# Fitting a nanobody to Cx9C motif-containing protein 4

How can a binder cover a patch where greasy side chains lie among amides, acids and exposed backbone? Burying hydrocarbon is favorable, but a polar group stripped of water needs a new hydrogen-bond partner. This site, formed by helices and loops of mitochondrial Cx9C motif-containing protein 4 from saccharomyceta, poses both problems.

Target sequence: MGLQDDLRTNPPCHPRACAIQDCLTKNNYNEAKCDKLIDALYECCQAFYEKNGEQAKTVSCPKPDLLRLKIKQRKEGQ

Starting nanobody: EVQLLESGGGEVQPGGSLRLSCAASGFTVKYEILSWYRQAPGKQREWVSTIFLFDNTEYAESVKGRFTISRDNAKNTLYLQMSSLRAEDTAVYYCAKPKGRDWIPTVSSEQYWGQGTLVTVKP

Backbone model:
């Protein structure tokens, strides 16, 4: 429900990117306190590229190569 | 408090280059959507370029291929590299930070502005 709605925003995944900005502002830019929101954005970004192809663009998401790197780094850093 | 301070404006010949700087305080440029706008004499302030969270960038059609927005996170500074300048690029240039939830850059979506820096491209 929420993921499909977030894929249809303009730009796609915009609400999840906004949530990260709000969280960072409230937490003095401590990314660790915003980890669940960052993961939720990456979930939306993966779905965006799966649906639209890797040549598609949204300003809310890293490019596909960077997205894959960030997801890998987060899994390895736990 | 949020502050934005532009610099780097000046006079330049057609075809020349300038780099504008926007020193930021009260927030971290790395995590923000930030934009450049310009206002030519007698005209409304118009959007020039935006940099987004993951360094995705967008440009007004009139400046694509000539202007590059960037940031230096270590210096907490936003840049606009301008090249192939034309007389119609003469304007006061402003950097701006939005109201937080507005990802479509418009003058009304911006909450904080610098005082501007003048770029003059000689005839």
């Amino acid at each position: 429900m929420g993921l499909q709605d977030d894929l249809r925003t303009n730009p796609p995944c915009h609400p999840r990117a906004c949530a990260i900005q709000d969280c960072l502002t409230k937490n003095n830019y401590n990314e660790a306190k915003c980890d669940k929101l960052i993961d939720a954005l990456y979930e939306c970004c993966q779905a965006f590229y799966e649906k639209n192809g890797e040549q598609a663009k949204t300003v809310s998401c890293p490019k596909p190569d960077l997205l894959r790197l960030k997801i890998k780094q987060r899994k390895e850093g736990q | 408090e949020v502050q934005l301070l532009e610099s780097g404006g000046g006079e330049v010949q057609p075809g020349g280059s300038l780099r504008l700087s926007c020193a930021a305080s009260g927030f971290t440029v790395k995590y923000e959507i930030l934009s450049w706008y310009r206002q030519a004499p007698g005209k409304q302030r118009e959007w020039v370029s935006t940099i987004f969270l993951f360094d995705n960038t967008e440009y007004a059609e009139s400046v694509k291929g000539r202007f590059t927005i960037s940031r230096d996170n270590a210096k907490n500074t936003l840049y606009l590299q301008m090249s192939s300048l034309r007389a119609e690029d003469t304007a006061v240039y402003y950097c701006a930070k939005p109201k937080g939830r507005d990802w479509i850059p418009t003058v009304s979506s911006e909450q904080y502005w610098g005082q501007g820096t003048l770029v003059t491209v000689k005839p």

All structures and outcomes here come from computation, and none from laboratory measurement. Each mutant is made from the running best, initially the starting nanobody, and compared with it. Numbering runs sequentially along each chain, and residues are the nanobody's unless assigned to the target. CDR1, CDR2 and CDR3 are its binding loops.

## F to I at position 54, W to Y at position 103

In CDR2, F54 rests against target L41, S60, C61 and P62. In CDR3, W103 covers target H14, A17, C18, V59 and S60 and hydrogen-bonds to target Q21. What happens when both shrink?

Predicted binding is weaker, and the mutant has no reliable placement. Smaller side chains probably cover these surfaces less well, though neither swap is tested alone.

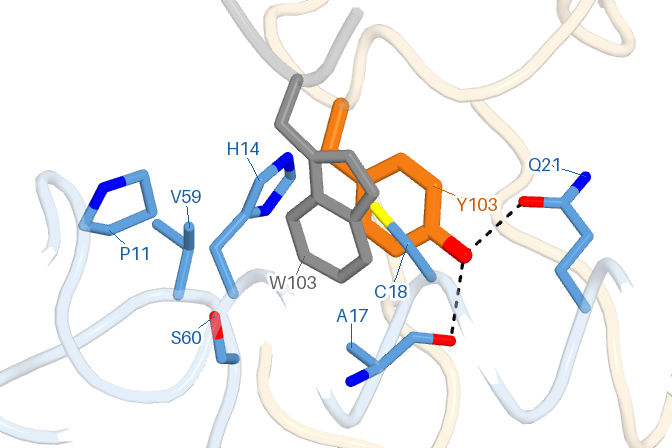
W to Y at position 103 near target H14, Q21 and V59, with the old side chain gray, the new orange and target residues blue. Only one of the repeated predictions is pictured each time, with dashes for its possible hydrogen bonds; the text counts only contacts that most of the models share.

## E to A at position 32, E to Q at position 58

E32 in CDR1 hydrogen-bonds to target Y29, while E58 in CDR2 grazes target V59. What does removing both charges do?

Predicted binding is about the same, so neither swap is kept. A32 only brushes target Q21. Y31 gains contact with target I20 and F54 with target Y42, while W103 loses its packing against target A17 and C18 and its bond to Q21. These changes may cancel.

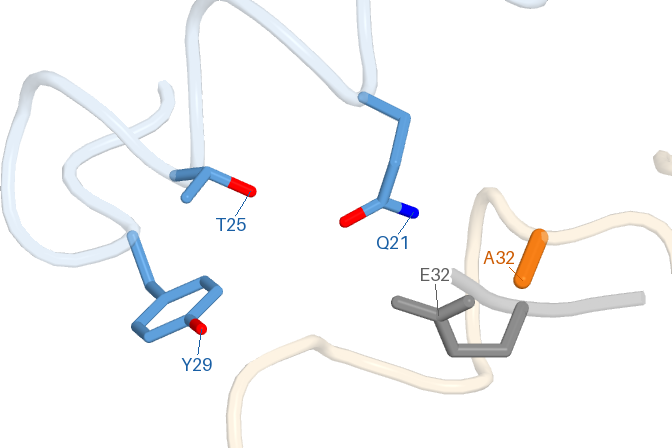
E to A at position 32, with target Q21, T25 and Y29.

## F to Y at position 52, R to H at position 101

F52 in CDR2 leans on target V59, and R101 in CDR3 scarcely reaches target H14 and C18. How do an added hydroxyl and an imidazole ring fare?

The pair is predicted to boost binding, and this mutant becomes the running best. Y52 stays on target V59, while H101 lies against target C18 and Q21 and hydrogen-bonds to Q21 and D22. F54 also picks up target Y42. A compact polar ring seems suited to this helix face, although the gain belongs to both swaps together.

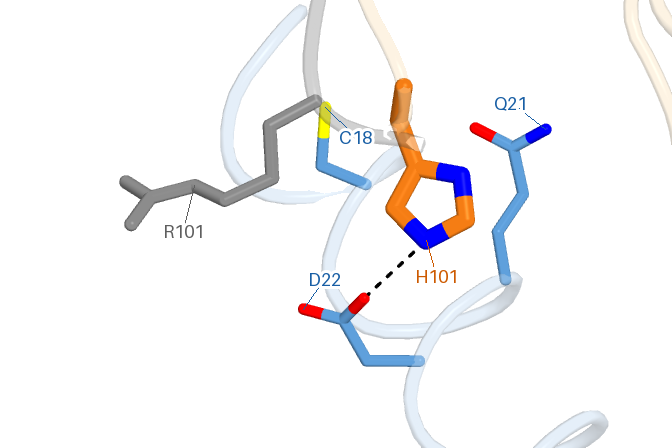
R to H at position 101, with target C18, Q21 and D22.

## F to Y at position 54, N to M at position 56

F54 now meets target L41, Y42, S60, C61 and P62. Its CDR2 neighbor N56 hydrogen-bonds to the target backbone at V59 and C61. What if the ring gains polarity and its neighbor loses it?

The predicted effect is negative, and no dependable pose emerges. Methionine cannot reproduce the amide's hydrogen bonds, and the tyrosine hydroxyl may be buried without a partner.

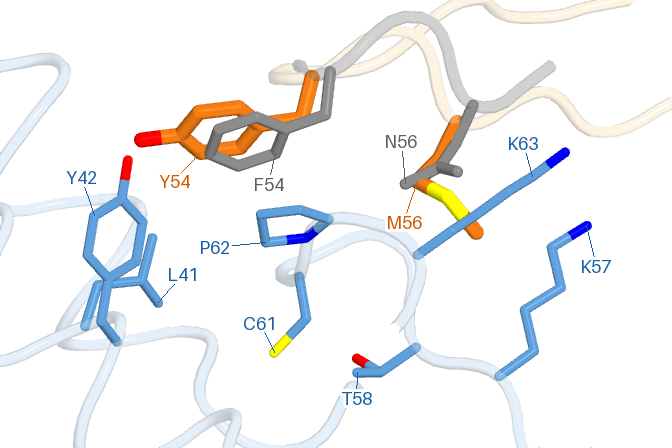
F to Y at position 54 and N to M at position 56, with target L41, Y42, C61 and P62.

## Y to I at position 52, F to V at position 54

Y52 covers target V59, and F54 sits between the target's L41 helix and P62 loop. What follows when branched aliphatic groups replace both rings?

Predicted binding is far weaker, with the nanobody's position unresolved. Both replacements are hydrophobic, which suggests that reach or flat shape also matters at one or both positions.

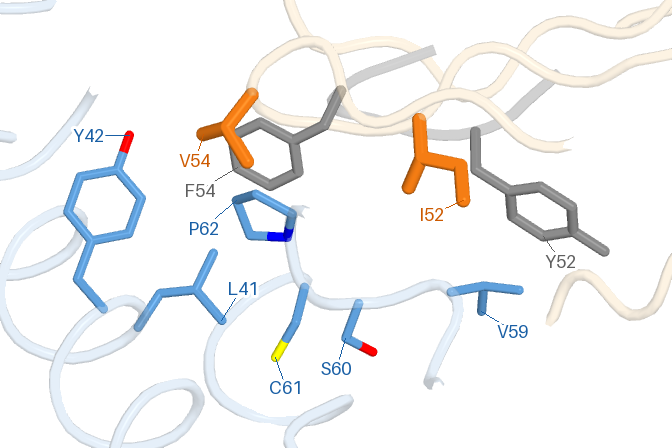
Y to I at position 52 and F to V at position 54, with target L41, Y42, V59 and P62.

## F to Y at position 54, E to V at position 58

F54 nestles by target L41, Y42 and P62, while E58 skims target V59. How does tyrosine fare alongside valine, with N56 intact?

These swaps are predicted to diminish binding, again without a trustworthy pose. Tyrosine at 54 now appears in two weaker mutants, casting suspicion on its hydroxyl, though valine may contribute.

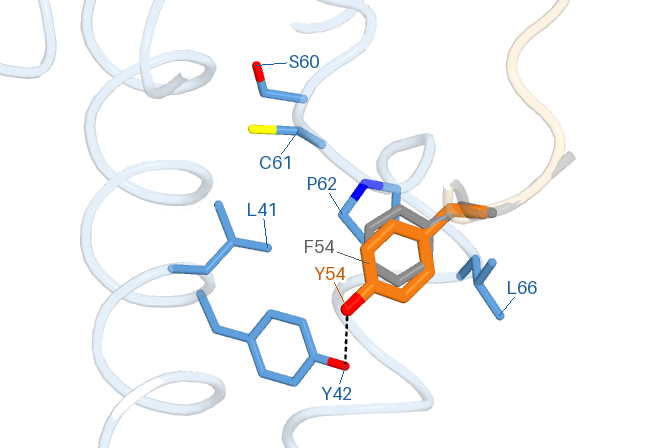
F to Y at position 54, with target L41, Y42, P62 and L66.

## E to Q at position 58, D to S at position 102

E58 lightly touches target V59, and D102 in CDR3 has no lasting target contact. Do these acids matter?

The predicted effect is neutral, and the running best stands. Q58 settles against target V59, while S102 finds no steady partner. Neither charge appears essential here.

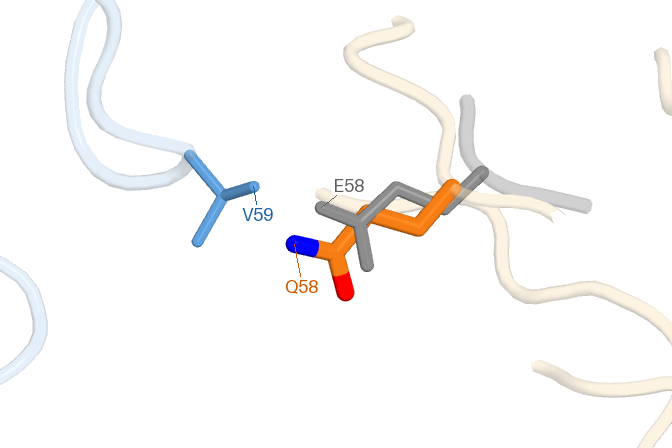
E to Q at position 58, with target V59.

## F to I at position 54, N to Y at position 56

F54 spans target L41, Y42 and the loop around C61, whose backbone N56 hydrogen-bonds to. What if the aromatic ring moves from 54 to 56?

The predicted effect is strongly negative, and the mutant cannot be placed with confidence. A ring at 56 probably replaces neither the packing of F54 nor the bonds of N56.

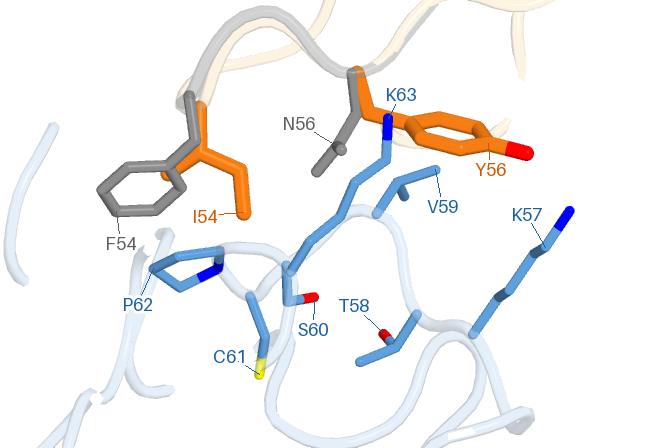
F to I at position 54 and N to Y at position 56, laid onto the earlier design's pose beside target V59, C61 and P62.

## Y to L at position 31, L to M at position 53

Y31 in CDR1 contacts target L24, Y29 and E31, hydrogen-bonding to that glutamate and, through backbone, to target Q21. L53 in CDR2 hardly reaches target A17, Q21 and V59. What do leucine and methionine make of these places?

Predicted binding is far stronger, and both swaps enter the running best. L31 keeps contact with target L24 and E31 without the hydrogen bonds, while M53 lies along target A17, I20 and Q21. I33 also meets target Q21, and N56 loses its bond to target V59. Flexible, unbranched methionine plausibly fills space that leucine leaves open, but its share cannot be separated from that of L31.

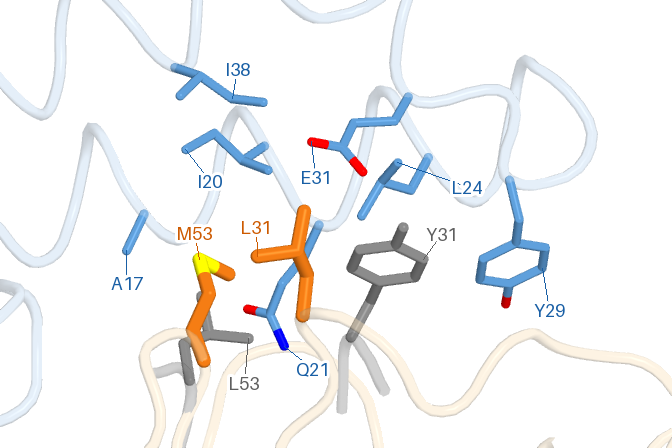
Y to L at position 31 and L to M at position 53, with target A17, I20, Q21, L24 and E31.

## E to A at position 32, P to I at position 98

E32 now only grazes target Y29, and P98 in CDR3 makes no steady contact. What comes of changing two such peripheral residues?

Predicted binding is weaker. A32 brushes target Q21, and I98 has no stable partner. L31 gains a backbone bond to target Q21, but W103 loses its bond there and F54 loses target C61. Proline restricts the backbone, so its removal may unsettle CDR3.

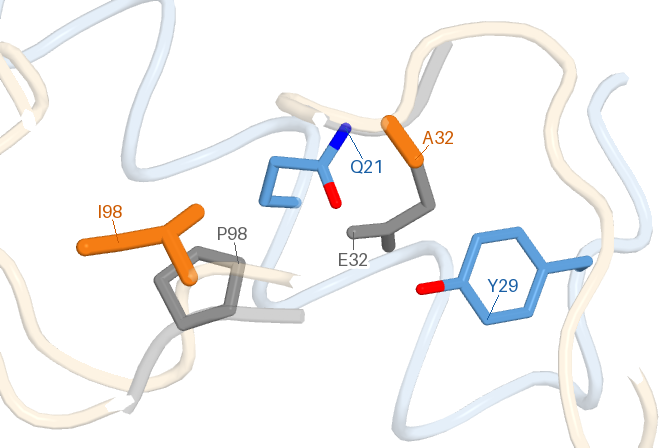
E to A at position 32 and P to I at position 98, with target Q21 and Y29.

## E to A at position 32, E to Q at position 58, in a new setting

E32 and E58 lightly touch target Y29 and V59, respectively. How does this previously neutral pair fare in the current running best?

This time it is predicted to diminish binding. A32 skims target Q21, Q58 meets target V59, and L31, N56 and K97 gain hydrogen bonds. However, W103 loses its hold on target Q21, and H101 loses a backbone bond to target H14. The CDR3 losses may outweigh the gains, and the same swaps evidently depend on their surroundings.

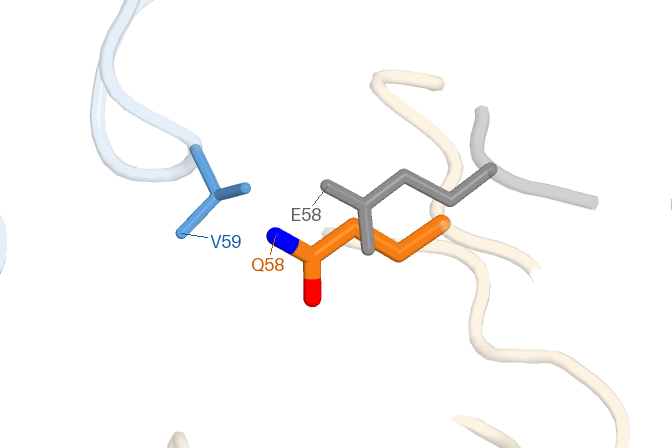
E to Q at position 58, beside target V59.

## G to L at position 100, S to D at position 108

In CDR3, G100 just reaches target Q21, while S108 has no persistent contact. What do added bulk and a negative charge bring?

They are predicted to diminish binding greatly. Neither new residue steadily touches the target. H101 gains packing against target Q21 but loses target C18 and its backbone bond to H14, and W103 loses its bond to target Q21. The damage looks indirect, perhaps through a reshaped loop.

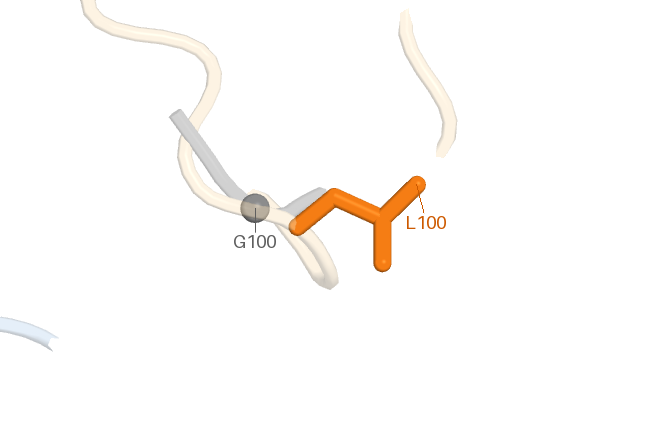
G to L at position 100, with no target residue close enough to draw.

## G to L at position 100, E to A at position 110

G100 again starts at the edge of target Q21, and E110 in CDR3 lacks a steady contact. What does leucine do when its companion swap removes an acid?

The predicted effect is positive, making this the running best. L100 and H101 both press against target Q21, though I33 no longer does. H101 trades its bond with target H14 for one to the target's C18 backbone, while A110 makes no lasting contact. Since both mutants carry L100, their difference points to positions 108 and 110, possibly acting through loop shape or charge.

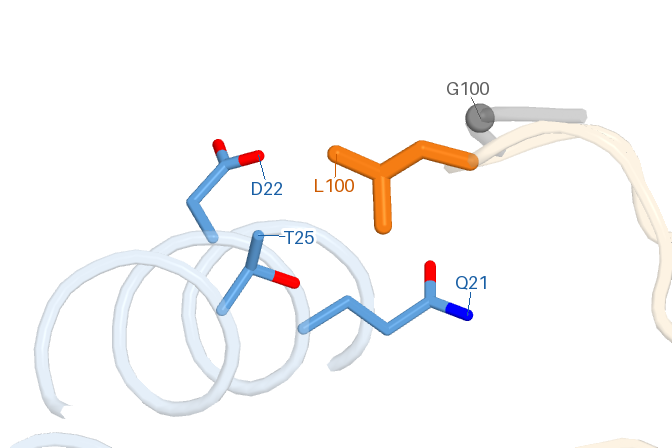
G to L at position 100, with target Q21, D22 and T25.

## E to Q at position 58, P to I at position 98

E58 brushes target V59, and P98 has no regular target partner. What happens when these two swaps meet?

Predicted binding is much weaker. Contacts at both positions are unchanged, while E32 gains packing against target Y29 and H101 loses it against target Q21. These shifts hardly explain so large a drop. Because Q58 appears in neutral mutants and I98 only in weaker ones, losing proline is the likelier cause.

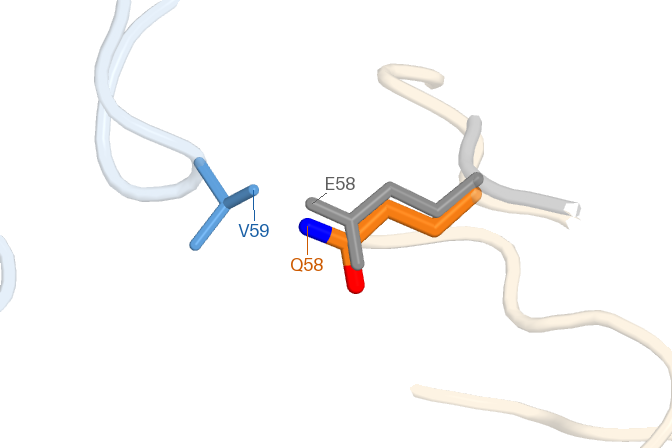
E to Q at position 58, near target V59.

## Y to A at position 52, F to Y at position 54

Y52 lies on target V59, and F54 contacts target L41, Y42, C61 and P62. What results from trimming one to a methyl and giving the other a hydroxyl?

The predicted effect is sharply negative, with no convincing pose. Alanine probably leaves target V59 uncovered, compounding the suspected cost of tyrosine at 54.

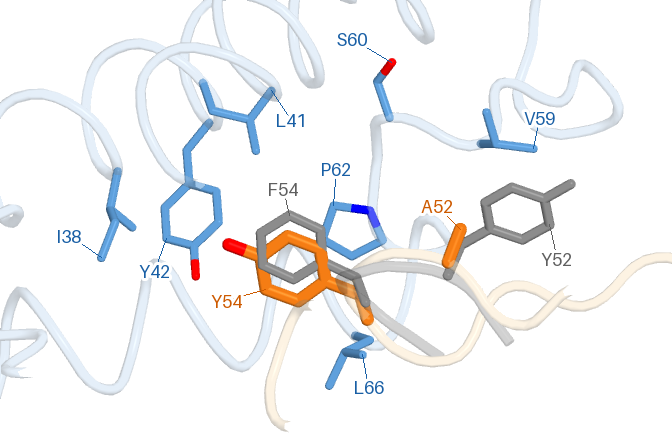
Y to A at position 52 and F to Y at position 54, with target L41, Y42, V59 and P62.

## Y to F at position 52, H to R at position 101

Y52 touches target V59. H101 sits against target C18 and Q21, bonding to the C18 backbone and D22. What does restoring the starting residues do?

It is predicted to diminish binding substantially. F52 still covers target V59, and N56 gains a bond to the target's T58 backbone. R101 touches target C18 and forms a salt bridge with D22, but lacks histidine's backbone bond and Q21 contact. Close fit may matter more than charge pairing, although the lost hydroxyl at 52 could also count.

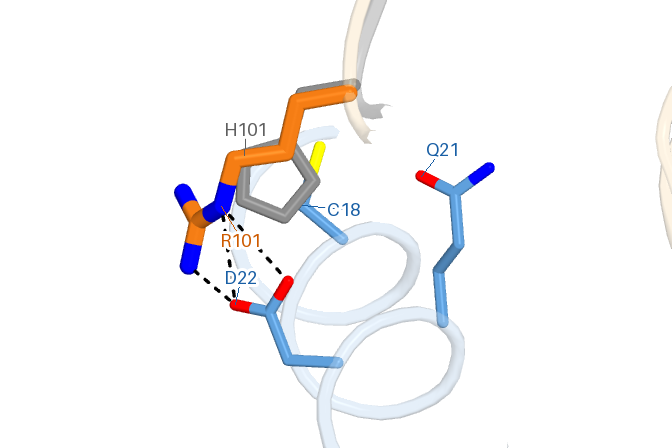
H to R at position 101, with target C18, Q21 and D22.

## F to W at position 54, N to T at position 56

F54 fits against target L41, Y42, C61 and P62, and N56 bonds to the target's C61 backbone. How do a larger ring and a shorter polar neighbor fare?

Predicted binding is essentially unchanged, so the running best stays. W54 keeps those contacts and hydrogen-bonds to the target's S60 backbone, while T56 only skims target V59, C61 and K63. The new bond may offset the lost one. Room for tryptophan also suggests that tyrosine's difficulty lies in its hydroxyl rather than overall bulk.

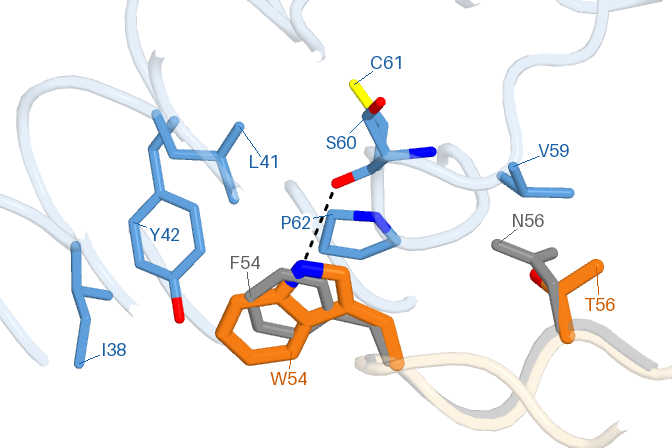
F to W at position 54 and N to T at position 56, with target L41, Y42, S60 and C61.

## Y to G at position 52, N to S at position 56

Y52 and N56 hold the same target loop, at V59 and the C61 backbone. What if both are cut back?

Predicted binding is far weaker, and no clear pose remains. Glycine offers no side chain for packing, and serine may be too short to reach the target backbone.

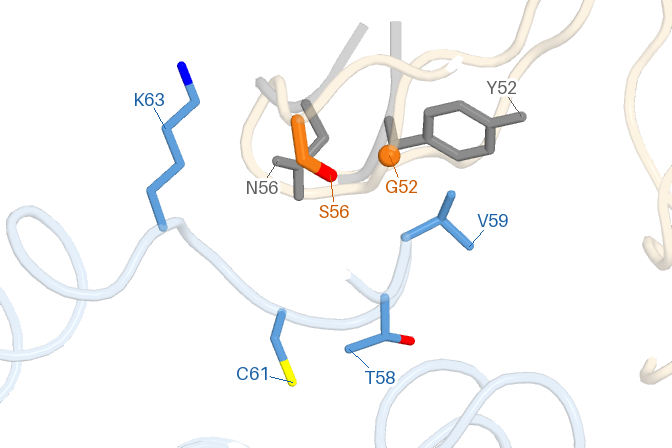
Y to G at position 52 and N to S at position 56, with target T58, V59, C61 and K63.

## What this target wants from a binder

The overall best design carries L31, Y52, M53, L100, H101 and A110. Its predicted binding is far stronger than the starting nanobody's, and its interface is modelled with confidence.

Final sequence: EVQLLESGGGEVQPGGSLRLSCAASGFTVKLEILSWYRQAPGKQREWVSTIYMFDNTEYAESVKGRFTISRDNAKNTLYLQMSSLRAEDTAVYYCAKPKLHDWIPTVSSAQYWGQGTLVTVKP

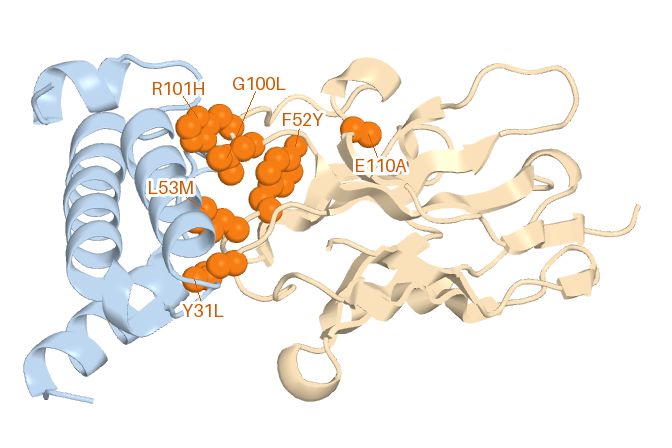
The whole final complex, with the target pale blue, the binder pale orange and side chains that differ from the start as orange spheres.

Because the swaps come in pairs, preferences at single positions are inferences. In CDR2, the predictions favor an aromatic ring at 52 over target V59 and methionine at 53 along target A17, I20 and Q21. They favor phenylalanine at 54 against target L41, Y42, C61 and P62, with asparagine at 56 bonding to the target backbone. Tryptophan and threonine together do about as well there.

In CDR3, they favor histidine at 101 against target C18, Q21 and D22, and tryptophan at 103 bridging that helix and the target's V59 loop. Leucine at 100 is favored when paired with alanine at 110. In CDR1, leucine at 31 covers target L24, F27 and T28 meet target Y29, and K30 forms a salt bridge with target E31.

The predictions disfavor small or aliphatic residues at 52, branched aliphatic residues or tyrosine at 54, and bulky replacements at 56. They also caution against losing proline at 98 or pairing aspartate at 108 with L100, since residues with no steady target contact may still position those that carry the interface.